# Tuning a nanobody against a PqqD family protein

The target is a PqqD family protein from Algihabitans albus, or possibly one domain of it. The site of interest lies where a small set of strands meets neighboring helices, offering both exposed backbone and a mix of hydrophobic and acidic side chains.

Target sequence: MKGRPRYVRNPEVVLTTVGGQFVLVLEAGARSYSLDPIASGIWRLLETPACSAEIFEALADAFPDEPPDQIAEDSAAVLGDLMAAGLVREA

Starting nanobody (VHH) sequence: QVKLEESGGGLVQAGGSLRLSCAASERTFSKYNVAWFRQAPGAEREFVAVISRYLGYTYYADSVKGRFTISRDNAKVTVYLQMNNLKREDTAVYFCAVTSTALITTDEDDVDYWGQGTQVTVSS

The predicted pose of the binder on its target:
């Protein structure tokens, strides 16, 4: 458990609603991203800092009709994309 | 290489319906989100709809929400855009597009591959 990175929201990201769907906005609207269910789940979990294991467990519980290994794989990809876009960072 | 094969365009009267198809490979559908963009004469290309590769999540431009439905048929490896209650403003070339990021973006600069486009013309 030691040394596992924890993730946090980038505090400059604004959550907003466009057409009734949640959208993350960065750089004063220059970049925007609609949240699919995986991305939305990760974003909500990161209200407080979390490590990847906590994220994957919570998402597997949230999507019990999906294979847990598939949820973990998809969540890792989405987390990576959130980080690459600057929406989430290591704490 | 990603190959996107669009079909279903044509001429339709206002208030009518049309269904566009975008066929690809299973490998493409497992790796990419699939979107539709459109470009009216003299205009910039604009986002229409997207279906996520995961959980089938969909997102629509405000101008088409409630009238257009994007869907996926995994058996036929085809994404559809069902366009109902068509208006003259919907006249455009419609492009199938794919993006490799898991995030849903509406920005054409994030598109990895484009189809050739199919013309939709809505007459009065």
């Amino acid at each position: 458990m030691k040394g596992r990175p924890r993730y946090v929201r980038n505090p400059e990201v604004v959550l907003t609603t466009v057409g009734g769907q949640f959208v993350l906005v960065l750089e004063a609207g220059a970049r925007s991203y609609s949240l699919d269910p995986i991305a939305s789940g990760i974003w909500r979990l990161l209200e407080t800092p979390a490590c990847s294991a906590e994220i994957f467990e919570a998402l597997a519980d949230a999507f019990p009709d999906e294979p847990p290994d598939q949820i973990a794989e998809d969540s890792a990809a989405v987390l990576g994309d959130l980080m690459a876009a600057g929406l989430v960072r290591e704490a | 290489q990603v190959k996107l094969e669009e079909s279903g365009g044509g001429l339709v009267q206002a208030g009518g319906s049309l269904r566009l198809s975008c066929a690809a490979s299973e490998r493409t559908f497992s790796k990419y989100n699939v979107a539709w963009f459109r470009q009216a004469p003299g205009a910039e290309r604009e986002f229409v709809a997207v279906i996520s590769r995961y959980l089938g999540y969909t997102y629509y431009a405000d101008s088409v929400k409630g009238r257009f439905t994007i869907s996926r048929d995994n058996a036929k490896v085809t994404v559809y855009l069902q366009m109902n209650n068509l208006k003259r403003e919907d006249t455009a070339v419609y492009f199938c597009a794919v993006t490799s990021t898991a995030l849903i973006t509406t920005d054409e600069d994030d598109v990895d591959y484009w189809g050739q486009g199919t013309q939709v013309t809505v007459s009065s």

Residues are numbered sequentially along each chain, not by an antibody scheme. All structures and binding effects described here come from a predictive model, not from experiments.

At the start, the binder's CDR2 loop places Y54, L55, Y57 and Y59 across a surface that includes target Q21, P37, I38, F63 and D74. In CDR3, A102 and L103 meet the helix bearing target D81, while I104 pairs with the backbone of target S34. Each trial modifies the best design so far, called the reference, and is judged against it.

## CDR3 beside the target helix

Trial 1 makes the substitution T101->L, which is predicted to be helpful. The binder's threonine only grazes target D81, whereas leucine rests against it, and binder A102 gains contact with target A77. The longer side chain probably helps seat CDR3 along the helix. The design with L101 becomes the reference.

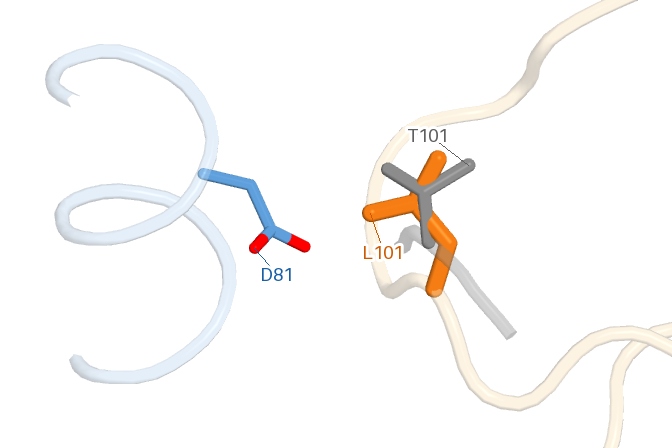
T101->L beside target D81, with the old side chain in gray, the new one in orange and target residues in blue. Each close-up shows one of several predicted models, with close polar atoms joined by dashes; the text counts only contacts that most of the models share.

## The CDR2 loop

Trial 2 tries L55->F, and the design ranks about the same. Leucine lies against target P37, F63 and E66, and phenylalanine keeps these partners while also reaching I38 and I71. The ring fits this largely hydrophobic patch, but touching more residues brings no clear gain, so the reference keeps L55.

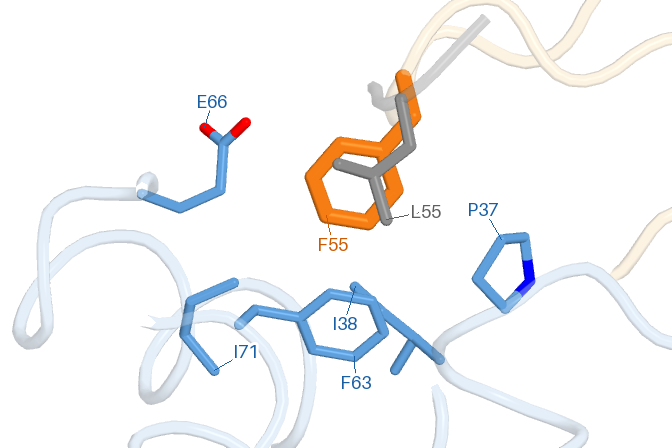
L55->F among target P37, I38, F63, E66 and I71.

In trial 3, Y54->H is predicted to be harmless. Tyrosine contacts target I38, I71 and D74, while histidine keeps only D74 and adds a hydrogen bond to it. Elsewhere, binder L55 picks up target I38, and L103 forms a backbone hydrogen bond to target D81. These gains may offset the lost hydrophobic contact. With no net advantage, Y54 stays.

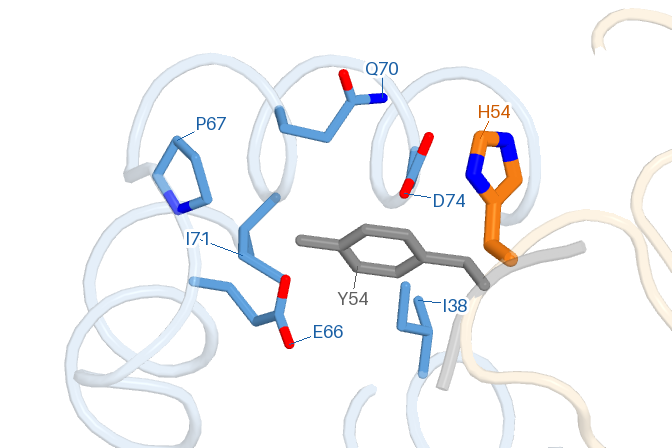
Y54->H with nearby target residues, including I38, I71 and D74.

Trial 4 introduces Y57->N, and by the model the design is far less likely to bind. In the reference, this tyrosine hydrogen bonds to target Q21, S34 and the backbone of L35, and it lies against L35, D36 and P37. With asparagine, the model finds no reliable placement for the binder. A short amide probably cannot span these partners or replace the ring's surface, and the substitution is dropped.

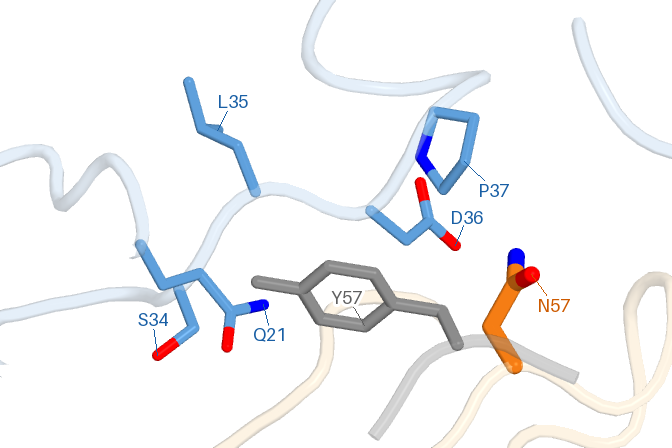
Y57->N near target Q21, S34, L35, D36 and P37.

With S52->E in trial 5, the design ranks far worse. The binder's serine sits just within reach of target D36, and the glutamate version yields no trustworthy complex. A larger, negatively charged side chain next to an aspartate plausibly causes both crowding and repulsion. S52 is retained.

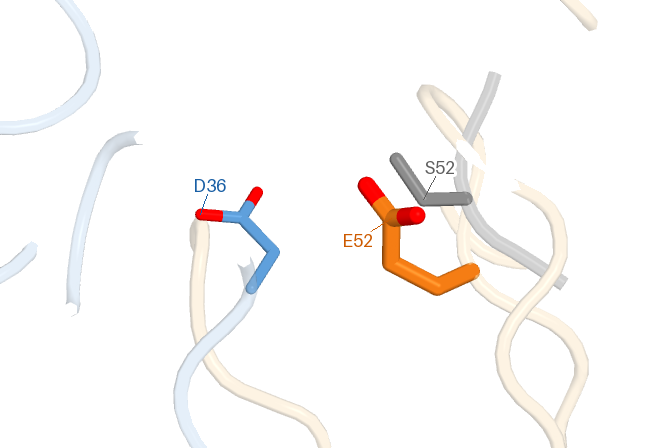
S52->E beside target D36.

Trial 6 tests Y57->R, which is predicted to be very harmful. Arginine is long and can donate hydrogen bonds, and target D36 offers an opposite charge nearby, yet no dependable binding arrangement emerges. Together with the asparagine result, this suggests that the stretch from target S34 to P37 needs the rigid ring and hydroxyl of tyrosine more than polarity alone. The reference keeps Y57.

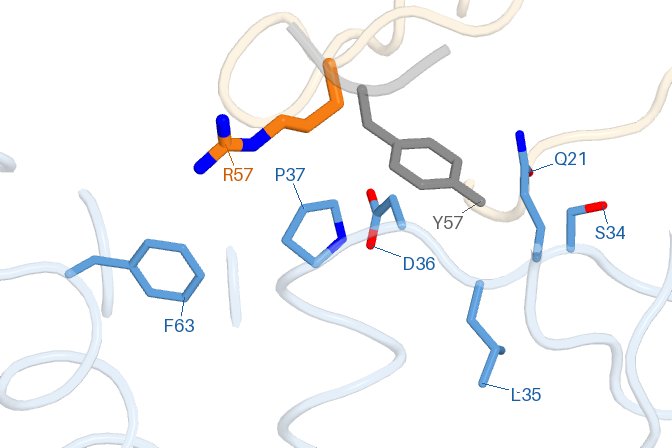
Y57->R with target Q21, S34, L35, D36, P37 and F63.

Trial 7 makes R53->G, and the design ranks far worse, with its position on the target left uncertain. The binder's arginine has no persistent target contact, so the contacts do not explain this result. Glycine may loosen CDR2, or the positive charge may be useful near an acidic surface. R53 stays.

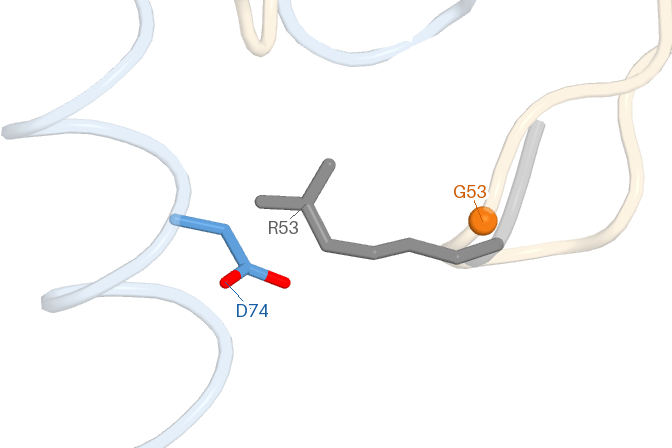
R53->G in the vicinity of target D74.

## Both loops along the strands and helices

In trial 8, I104->H leaves the design far less likely to bind, according to the model. Isoleucine forms a backbone-to-backbone hydrogen bond with target S34 and rests against S34 and D36, but the histidine version has no well-defined placement. Histidine has the same backbone groups, so the side chain is the likely cause. Beta-branched isoleucine favors the extended shape that strand pairing needs, and it is kept.

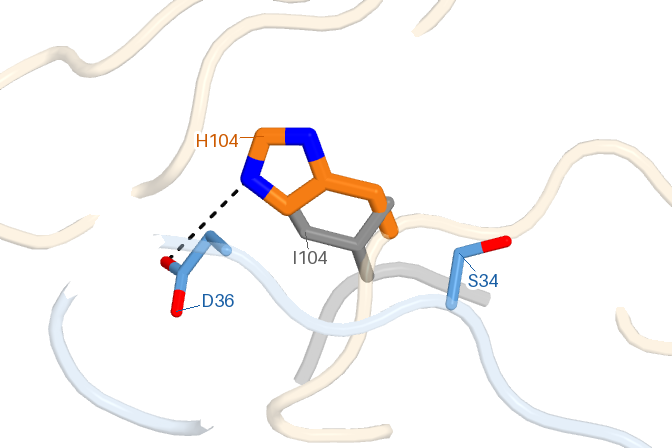
I104->H beside target S34 and D36.

Trial 9 combines Y54->P with T105->I, and the pair is predicted to be very harmful. In the reference, binder Y54 covers target I38, I71 and D74, and T105 touches target Y33. The double variant cannot be placed with confidence. Proline removes the aromatic ring and restricts the backbone, while isoleucine replaces a hydroxyl with extra bulk. Either could be responsible, and neither is carried forward.

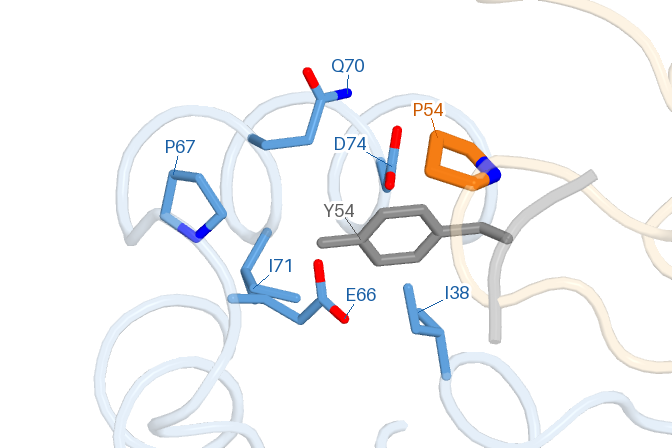
Y54->P with surrounding target residues, including I38, I71 and D74.

Trial 10 pairs L55->F with L103->I, and the design ranks better. Phenylalanine adds target I38 to the contacts leucine makes with P37, F63 and E66. At position 103, isoleucine meets the same target residues as before: Y33, D81 and L82. Binder S52 also gains a hydrogen bond to target D36.

Since L55->F alone makes little difference in trial 2, the benefit may come from isoleucine's shape or from the two substitutions acting together. L103->I is not tested alone, so these readings cannot be separated. Both substitutions enter the reference.

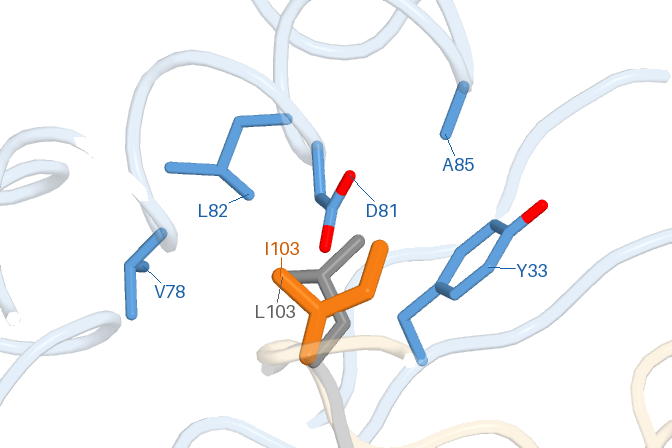
L103->I among target Y33, V78, D81, L82 and A85.

Trial 11 repeats I104->H on the updated reference, where it ranks far worse. Isoleucine still lies against target S34 and pairs with its backbone, and histidine again leaves the complex unresolved. The same outcome with either leucine or isoleucine next door suggests a requirement of position 104 itself. I104 remains.

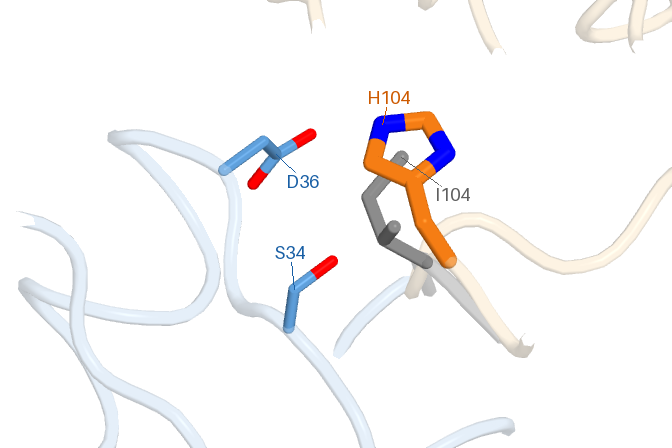
I104->H on the updated reference, near target S34 and D36.

In trial 12, Y54->L is predicted to be harmful. Tyrosine now contacts target I38, D74 and V78, whereas leucine reaches only D74. Binder R53 gains a salt bridge to D74, but S52 loses its hydrogen bond to target D36. Histidine also gives up hydrophobic contact at position 54 in trial 3, yet it is tolerated, so a flat ring with a polar group may be what suits this spot. Y54 is kept.

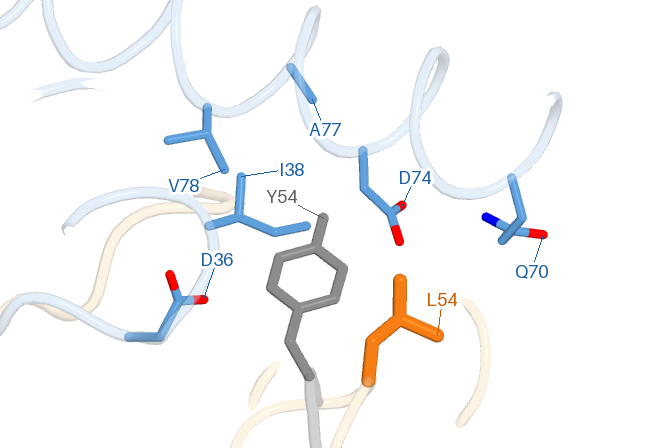
Y54->L with nearby target residues, including I38, D74 and V78.

Trial 13 makes Y59->T, and the model finds the design much less likely to bind. The binder's tyrosine lies across target Q21, V23 and S34 on the strands, and with threonine no convincing complex forms. Threonine keeps a hydroxyl but is probably too short to cover this surface. The reference keeps Y59.

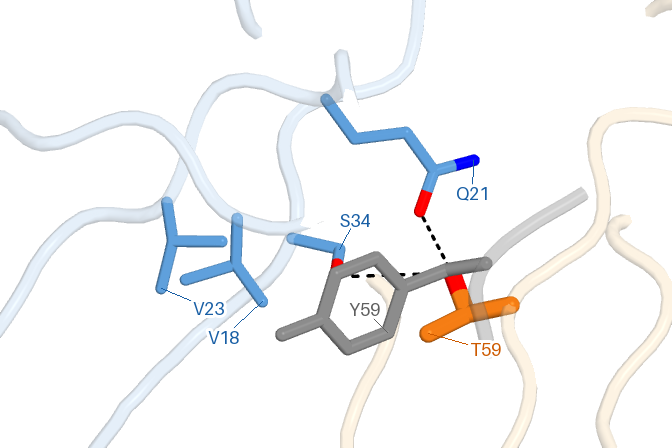
Y59->T over target V18, Q21, V23 and S34.

With T106->L in trial 14, the design ranks better. Threonine makes only glancing contact with target S32, while leucine settles against it and forms a backbone-to-backbone hydrogen bond. This extends the pairing that binder I104 makes with target S34. A leucine side chain cannot hydrogen bond, so it presumably helps by positioning the main chain. L106 joins the reference.

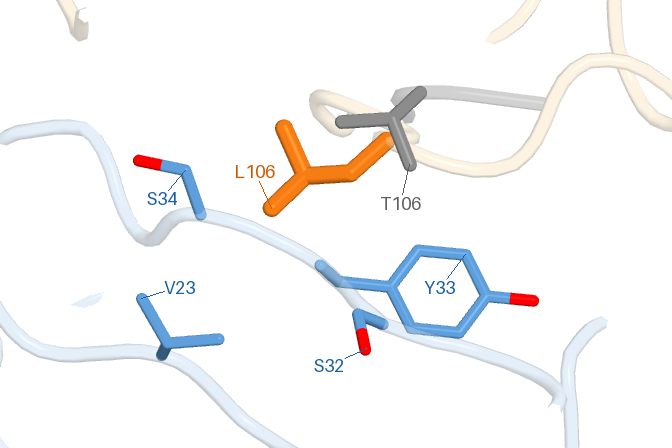
T106->L beside target V23, S32, Y33 and S34.

## CDR2 around target D36 and P37

Trial 15 combines Y57->N and Y59->T, which together are predicted to be very harmful. Binder Y57 hydrogen bonds to target Q21, S34 and the L35 backbone and lies against D36 and P37, while Y59 covers target V18, Q21, V23 and S34. Without the two rings, the binder has no reliable placement. Each substitution is also damaging alone, and the added CDR3 pairing does not appear to make up for their joint loss. Both tyrosines stay.

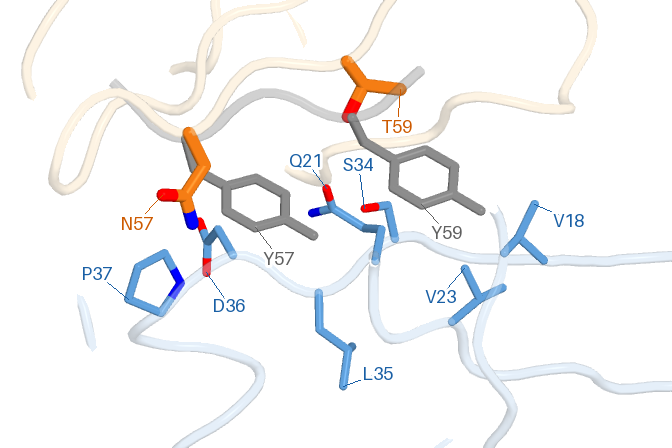
Y57->N and Y59->T with target V18, Q21, V23 and the stretch from S34 to P37.

Trial 16 tries S52->N, and the design ranks far worse. Asparagine preserves the hydrogen bond to target D36, but binder Y54 loses target I38 and V78, and F55 loses target P37. The larger side chain seems to keep its own bond at the cost of displacing its neighbors. Glutamate also fares badly here, so limited room is an explanation that fits both. S52 is retained.

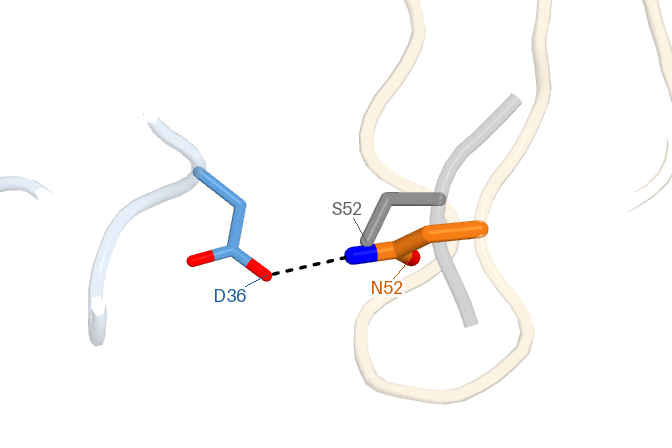
S52->N beside target D36.

In trial 17, F55->I makes the design far less likely to bind, by the model. Phenylalanine sits against target P37, I38, F63 and E66, whereas isoleucine holds no lasting target contact. Leucine does reach this patch in earlier designs, so an aromatic ring is not essential. Isoleucine's branch close to the backbone probably limits its reach or distorts the loop. F55 stays.

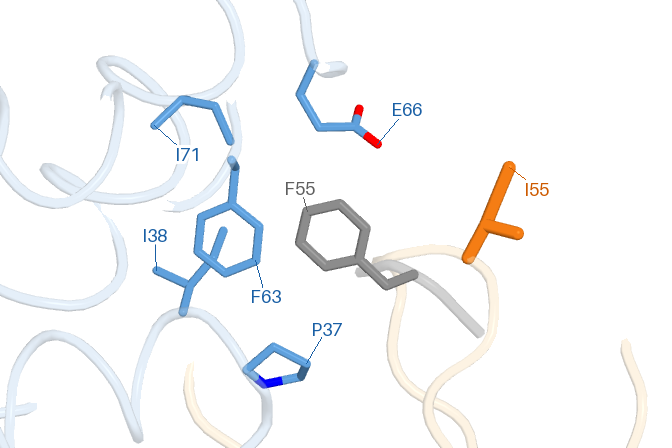
F55->I with target P37, I38, F63, E66 and I71.

## The whole interface

The best design is the one from trial 14, carrying L55->F, T101->L, L103->I and T106->L. It ranks far better than the starting nanobody, and its interface is predicted with confidence.

Final sequence: QVKLEESGGGLVQAGGSLRLSCAASERTFSKYNVAWFRQAPGAEREFVAVISRYFGYTYYADSVKGRFTISRDNAKVTVYLQMNNLKREDTAVYFCAVTSLAIITLDEDDVDYWGQGTQVTVSS

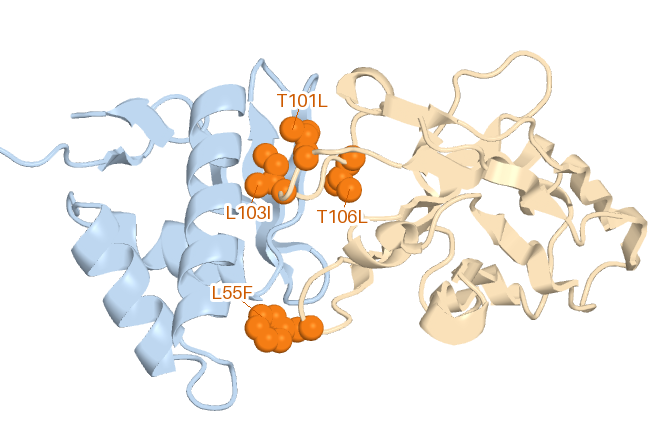
The final complex, with the target in pale blue, the binder in pale orange and side chains that differ from the start as orange spheres.

In CDR2, the predictions favor tyrosine at binder position 57, where it both packs and hydrogen bonds around target Q21 and S34 to P37, and at position 59, where it covers the strands. Position 54 suits tyrosine or histidine near target D74. Position 55 suits phenylalanine or leucine against target P37 and F63. Position 52 is best left as a small serine facing target D36, and R53 is worth keeping despite its lack of steady contact.

In CDR3, the predictions favor aliphatic side chains: L101, A102 and I103 against the helix around target D81, then I104 and L106 pairing with the backbone of target S34 and S32. They argue against replacing Y57 or Y59 with the polar residues tried, enlarging S52, or placing glycine at 53, leucine at 54, isoleucine at 55 or histidine at 104.